# A helical minibinder against a DUF1722 domain-containing protein

The starting design was a helical minibinder of 87 residues, and it had no reliably predicted seat on its target, a DUF1722 domain-containing protein.

The target sequence, possibly one domain of the protein: METNNKRALCQQLWARNKYLVLSHSSNIYNEIRQYLKNEEVEVSQVQEKIDRACQIPEHRGQICNAFQHIWGYFKKKATDAERKDYMFLLERYHSGHATKEDLIAKTRELLDRYPNTYLQHSKLLKGDSHETLA

The starting binder: SNYDENEDISGKTLEELEVVAAKAARKVLNLLNESLKAAKKAKKILKKLIKKLKKVKLPAKDKRKLLNRVRFALSLVKKQIKDDENQ

Here is the predicted structure of the unmutated complex.
């Protein structure tokens, strides 16, 4: 109870950043998950670990891993056709025949049909590079 | 198009083997959607293809690229089997 507010803030920060972290480093993703099992947690510690992960370059394999985890939110709700399309897109992305933006766009289509508050605030899906968010 | 598990792939060019890998991945991902039994069959298909690809004469970089593609498809199959068995 004494740390409940800090834990809630850490969980909110983690929820927004976990798939971004995963696209950069599975090791740090797991490090943060283990850290959050401690009885006492600090927002600054979670933020520091997120910042460290983002200093590691994303790569194709880790992006695939992140979007496979995201698929977990849809797998029980999605139709067979939607599952087939998602898995084909993942394979096409991995083989160099599709883009990260294709994966984001497909995932946002699924979010429109199957709203999920947890994913709607995910930084990986929001895109803030040279493109303007709609 | 359909992947032929019995086709002899020895002597194929890199371009022809890329087509083989793409067809195998498509067949396998279609099987993945049907049932757990079909997903286990898909796993066997990809494992057999990996064994054949290891024996193909190609530069190491090209062979690694082909194997990585088929191994990724295999990882999708293995994850689906795990998810189905945990349901």
């Amino acid at each position: 109870m004494e740390t409940n507010n800090k834990r809630a803030l850490c969980q909110q920060l983690w929820a927004r950043n976990k798939y971004l972290v995963l696209s950069h480093s599975s090791n740090i993703y797991n490090e943060i998950r283990q850290y959050l099992k401690n009885e006492e947690v600090e927002v600054s510690q979670v933020q520091e670990k997120i910042d460290r992960a983002c200093q590691i370059p994303e790569h194709r394999g880790q992006i695939c891993n992140a979007f496979q985890h995201i698929w977990g939110y849809f797998k029980k709700k999605a139709t067979d056709a939607e599952r087939k399309d998602y898995m084909f897109l993942l394979e096409r992305y991995h083989s160099g025949h599709a883009t990260k933006e294709d994966l984001i766009a497909k995932t946002r289509e699924l979010l429109d049909r199957y709203p999920n508050t947890y994913l709607q605030h995910s930084k990986l899906l929001k895109g803030d590079s040279h493109e303007t968010l709609a | 198009s359909n992947y032929d598990e019995n086709e002899d792939i020895s002597g194929k060019t890199l371009e022809e083997l890329e087509v083989v890998a793409a067809k195998a991945a498509r067949k396998v991902l279609n099987l993945l959607n049907e049932s757990l039994k079909a997903a286990k069959k898909a796993k066997k298909i990809l494992k057999k293809l990996i064994k054949k690809l290891k024996k193909v004469k190609l530069p190491a970089k090209d062979k690694r690229k082909l194997l990585n593609r088929v191994r990724f498809a295999l990882s999708l199959v293995k994850k689906q089997i795990k998810d189905d068995e945990n349901q």

All structures and binding effects here were computed, and none was measured in an experiment. Each swap was made on the working design, meaning the best one up to that point.

## Along the binder's third helix

K79S was predicted to be a step back from the starting design. Serine removed a long, positively charged side chain from the third helix. Neither version had a dependable position on the target, so no particular contact could be blamed.

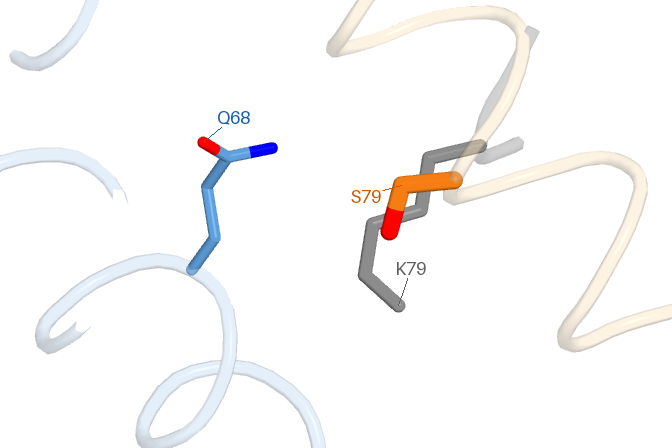
K79S near target Gln68, with the old side chain in gray, the new one in orange and the target's residues in blue. Throughout, dashed lines are the polar contacts of just the one model drawn; the description keeps to bonds found in a majority of the models.

Predicted affinity for the target fell after R69P. Proline lacks a backbone amide hydrogen and tends to disrupt helices, which may have mattered here, although the binder's placement remained uncertain.

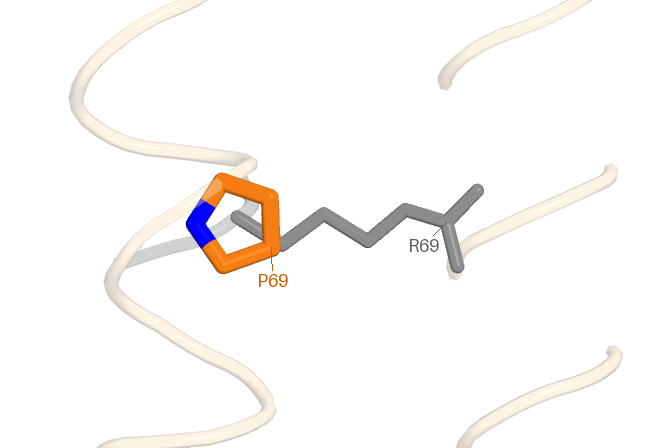
R69P, with the old binder laid onto the new pose and no target residue close enough to draw.

R69K probably left the binder holding the target less tightly, by the prediction. Lysine kept the positive charge but gave up arginine's broad, hydrogen-bonding guanidinium group. That suggested charge alone was not enough, though there were no trustworthy contacts to check.

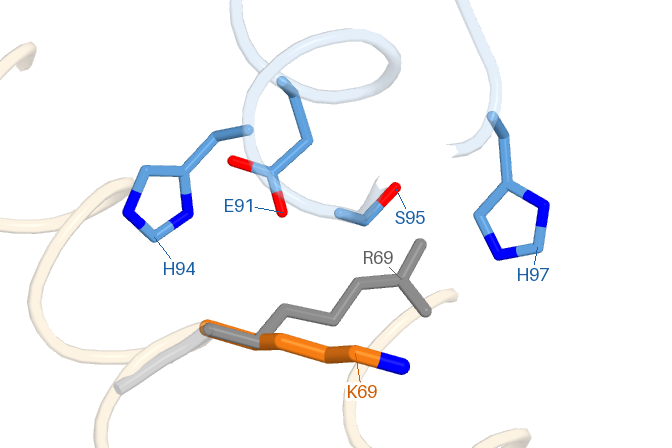
R69K with target Glu91, His94, Ser95 and His97.

## Hydrophobic positions on the first and third helices

F72H came out as a computed regression from the working design. Histidine kept a ring at this third-helix position, but a smaller, more polar one. The complex was still too uncertain to explain the loss.

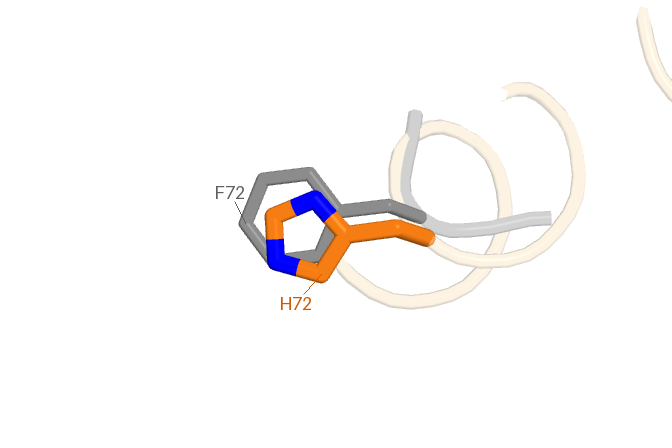
F72H, with the old binder superposed on the new pose and no target residue within drawing range.

Modelled affinity was reduced after L29R. The swap put a charge in place of a hydrophobic side chain on the first helix, and the binder again found no settled position.

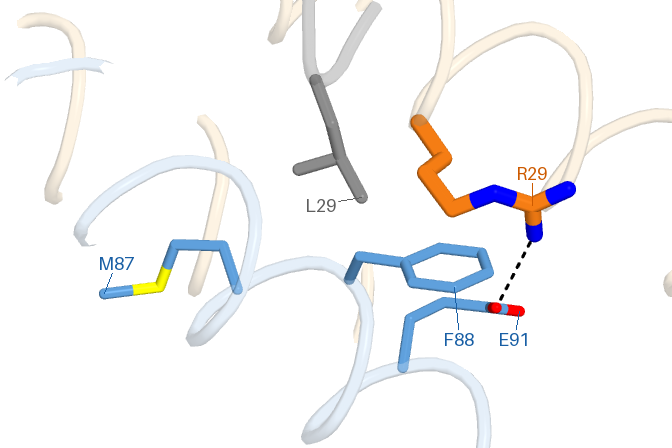
L29R with target Met87, Phe88 and Glu91.

With F72T, the binder was expected to bind less tightly. Its placement stayed unresolved, but threonine and histidine had now both fared worse than phenylalanine, suggesting a preference for a large nonpolar side chain.

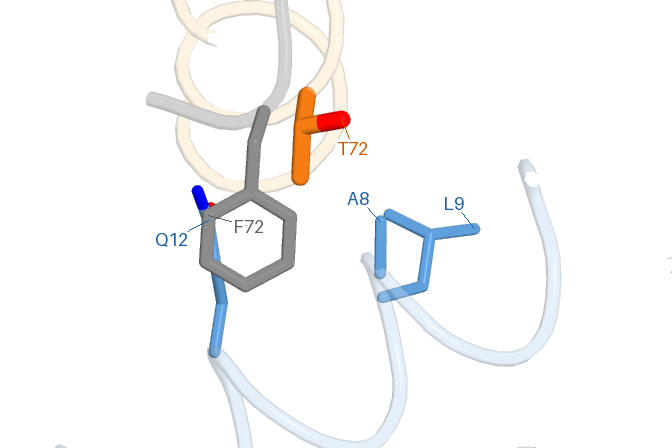
F72T with target Ala8, Leu9 and Gln12, the old binder laid onto the new pose.

L29V fell behind the working design in predicted binding. Valine is hydrophobic, but shorter than leucine and less comfortable in a helix. Without a credible pose, either could have been responsible, and the starting sequence remained the working design.

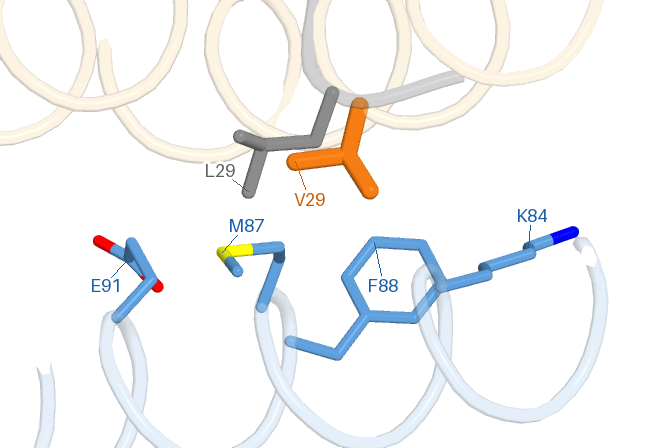
L29V with target Lys84, Met87, Phe88 and Glu91.

## Around target Met87 and Gln68

Computed affinity improved greatly after L32M, which became the working design. The binder now took a well-defined position, with Met32 on its first helix resting against target Met87. Methionine is longer and more flexible than leucine, and may have fitted this nonpolar surface more easily. Leucine's own contacts were unknown, so that reading remained an inference.

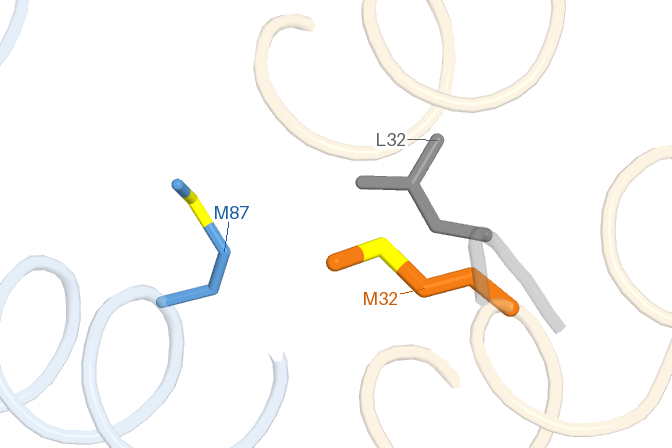
L32M with target Met87.

K79Y was predicted to leave the binder holding on far less tightly. Binder Lys79 had only grazed target Gln68, yet with tyrosine the whole binder lost its defined position. So light a contact did not explain so large a loss. Since serine had also done worse, lysine's charge or flexible reach may have mattered.

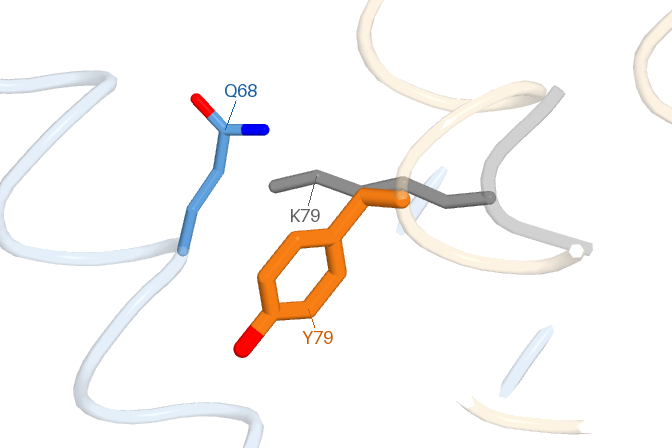
K79Y with target Gln68.

## The first helix, opposite target Arg83 to Glu91

M32N was a setback in modelled binding. The contact between binder Met32 and target Met87 disappeared, and asparagine merely brushed target Lys84. Binder Arg26 gained a contact with target Phe88, but that did not compensate. A short polar side chain seemed a poor substitute for methionine's nonpolar reach.

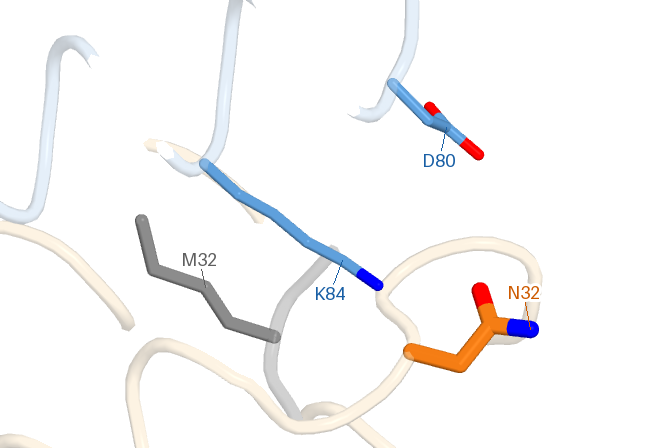
M32N with target Asp80 and Lys84, the old binder overlaid on the new pose.

Expected affinity dropped after N33D. Binder Asn33 had lain against target Lys84, whereas aspartate formed a salt bridge with target Arg83. A charged group must shed water to enter an interface, and this pairing may not have repaid that cost or replaced the lost packing.

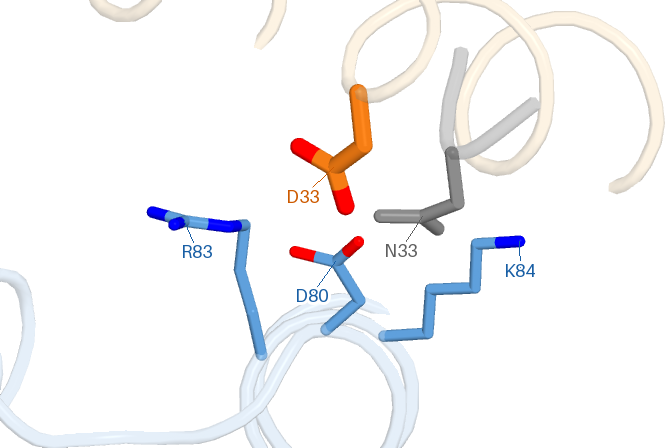
N33D with target Asp80, Arg83 and Lys84.

L29I probably tightened binding, according to the model, and it joined Met32 in the working design. Leucine had contacted target Phe88 and Glu91; isoleucine kept both and added target Met87. Binder Arg26 also settled against target Phe88.

Isoleucine is the same size as leucine but branches closer to the backbone, so shape was the likely advantage. Valine shares that branching with one carbon fewer, and its earlier loss, like arginine's, suggested that nonpolar bulk mattered too.

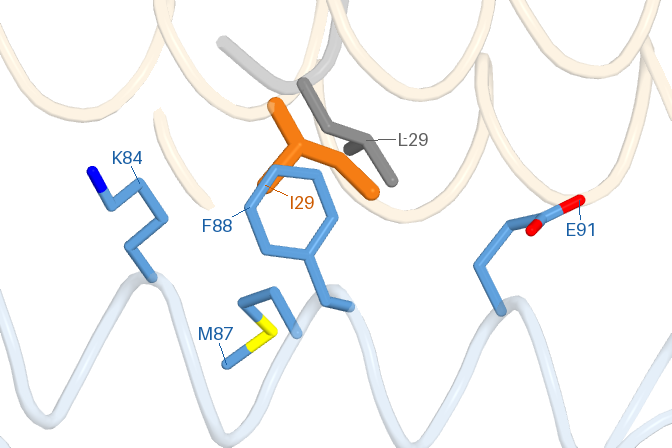
L29I with target Lys84, Met87, Phe88 and Glu91.

## Polar positions on the third helix and the N-terminal loop

R69G brought a large predicted regression from the working design. Binder Arg69 had made a salt bridge with target Glu91 and leaned on target Ser95. With glycine, the binder could no longer be placed reliably. Losing that side chain, and perhaps loosening the helix, offered a plausible explanation. The earlier proline and lysine designs also pointed to a need for arginine itself.

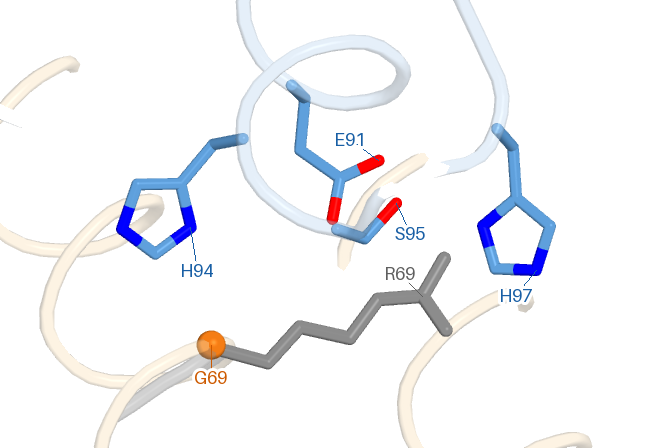
R69G with target Glu91, His94, Ser95 and His97, the variant laid onto the earlier design's pose.

Computed affinity was sharply reduced after Q80D. Binder Gln80 had made only glancing contact with target Arg83, and aspartate turned this into a salt bridge, so the contacts did not account for the loss. As with N33D, an attractive-looking charge pair with target Arg83 came with a poorer design.

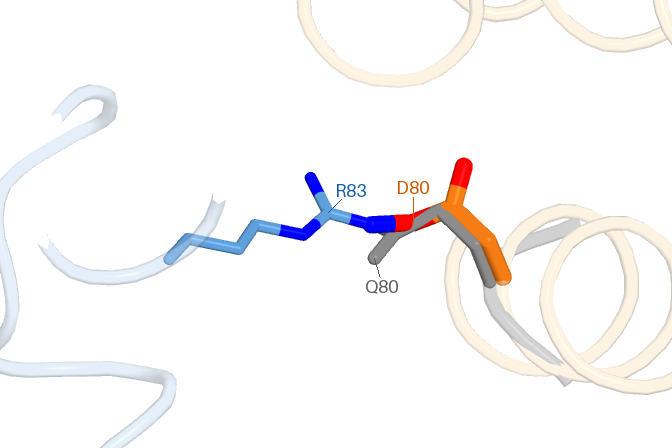
Binder swap Q80D with target Arg83.

N2E was expected to leave binding about as tight as before, and it was not carried forward. Neither residue at this loop position kept a lasting contact with the target. Elsewhere, binder Leu76 came to rest on target Met87, without a clear benefit.

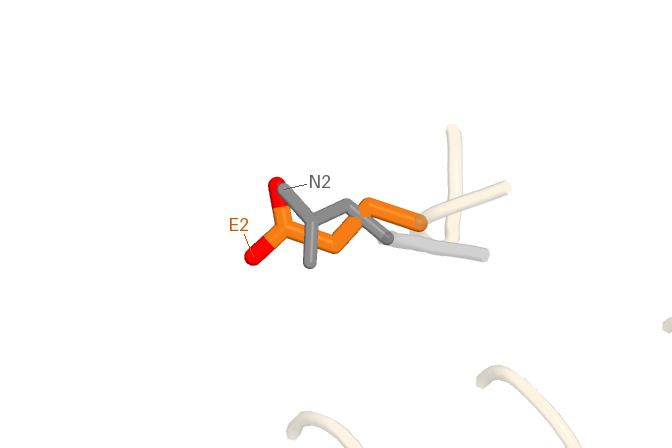
N2E, with no target residue near enough to be shown.

## Beside target Arg83 and Lys84

N33F was a predicted improvement on the working design, and it was kept. In that working design, binder Asn33 had lain against target Arg83 and Lys84. Phenylalanine retained both contacts and reached target Met87, which binder Leu76 also contacted.

Arginine and lysine carry nonpolar stems beneath their charged tips, and an aromatic ring can lie along them. That may be why phenylalanine suited a site where aspartate had not. The Leu76 contact had also appeared with N2E, making it a less likely explanation on its own.

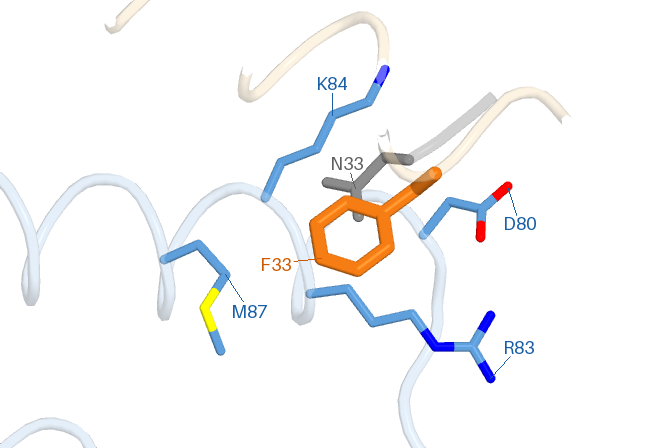
N33F with target Asp80, Arg83, Lys84 and Met87.

## The whole interface

The best design overall carried L29I+L32M+N33F. It had a confidently modelled interface and far better predicted binding than the start.

Its sequence: SNYDENEDISGKTLEELEVVAAKAARKVINLMFESLKAAKKAKKILKKLIKKLKKVKLPAKDKRKLLNRVRFALSLVKKQIKDDENQ

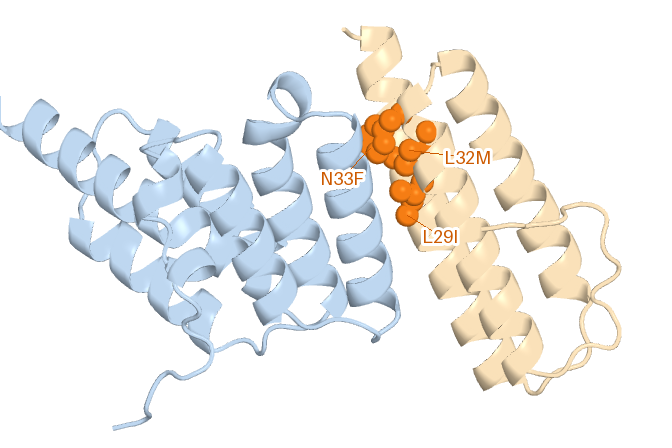
The final complex, with the target in pale blue, the binder in pale orange and the side chains changed by L29I+L32M+N33F as orange spheres.

The predictions favored nonpolar packing across a mostly helical patch around target Met87. On the binder's first helix, that meant branched Ile29 against target Lys84, Met87, Phe88 and Glu91, and aromatic Phe33 against target Arg83, Lys84 and Met87. Flexible methionine was preferred at binder position 32, although its earlier contact with target Met87 was not among those in the final model. Binder Ala25 and Arg26 added packing against target Glu91 and Phe88, respectively.

On the third helix, the predictions favored Arg69, paired with target Glu91, and the large nonpolar ring of Phe72, set against target Cys64, Leu90, Glu91 and His94. Lysine was preferred at binder position 79 and glutamine at 80, despite their light contacts. Binder Leu76 met target Met87, and binder Asp83 formed a salt bridge with target Lys75, though neither binder position was varied.

The swaps to avoid, by these predictions, were those that made binder positions 29, 32 or 72 smaller or more polar, replaced Arg69 or Lys79, or placed aspartate at 33 or 80 opposite target Arg83. This target favored a binder that kept its arginine salt bridge and fitted well-shaped hydrophobic side chains around Met87.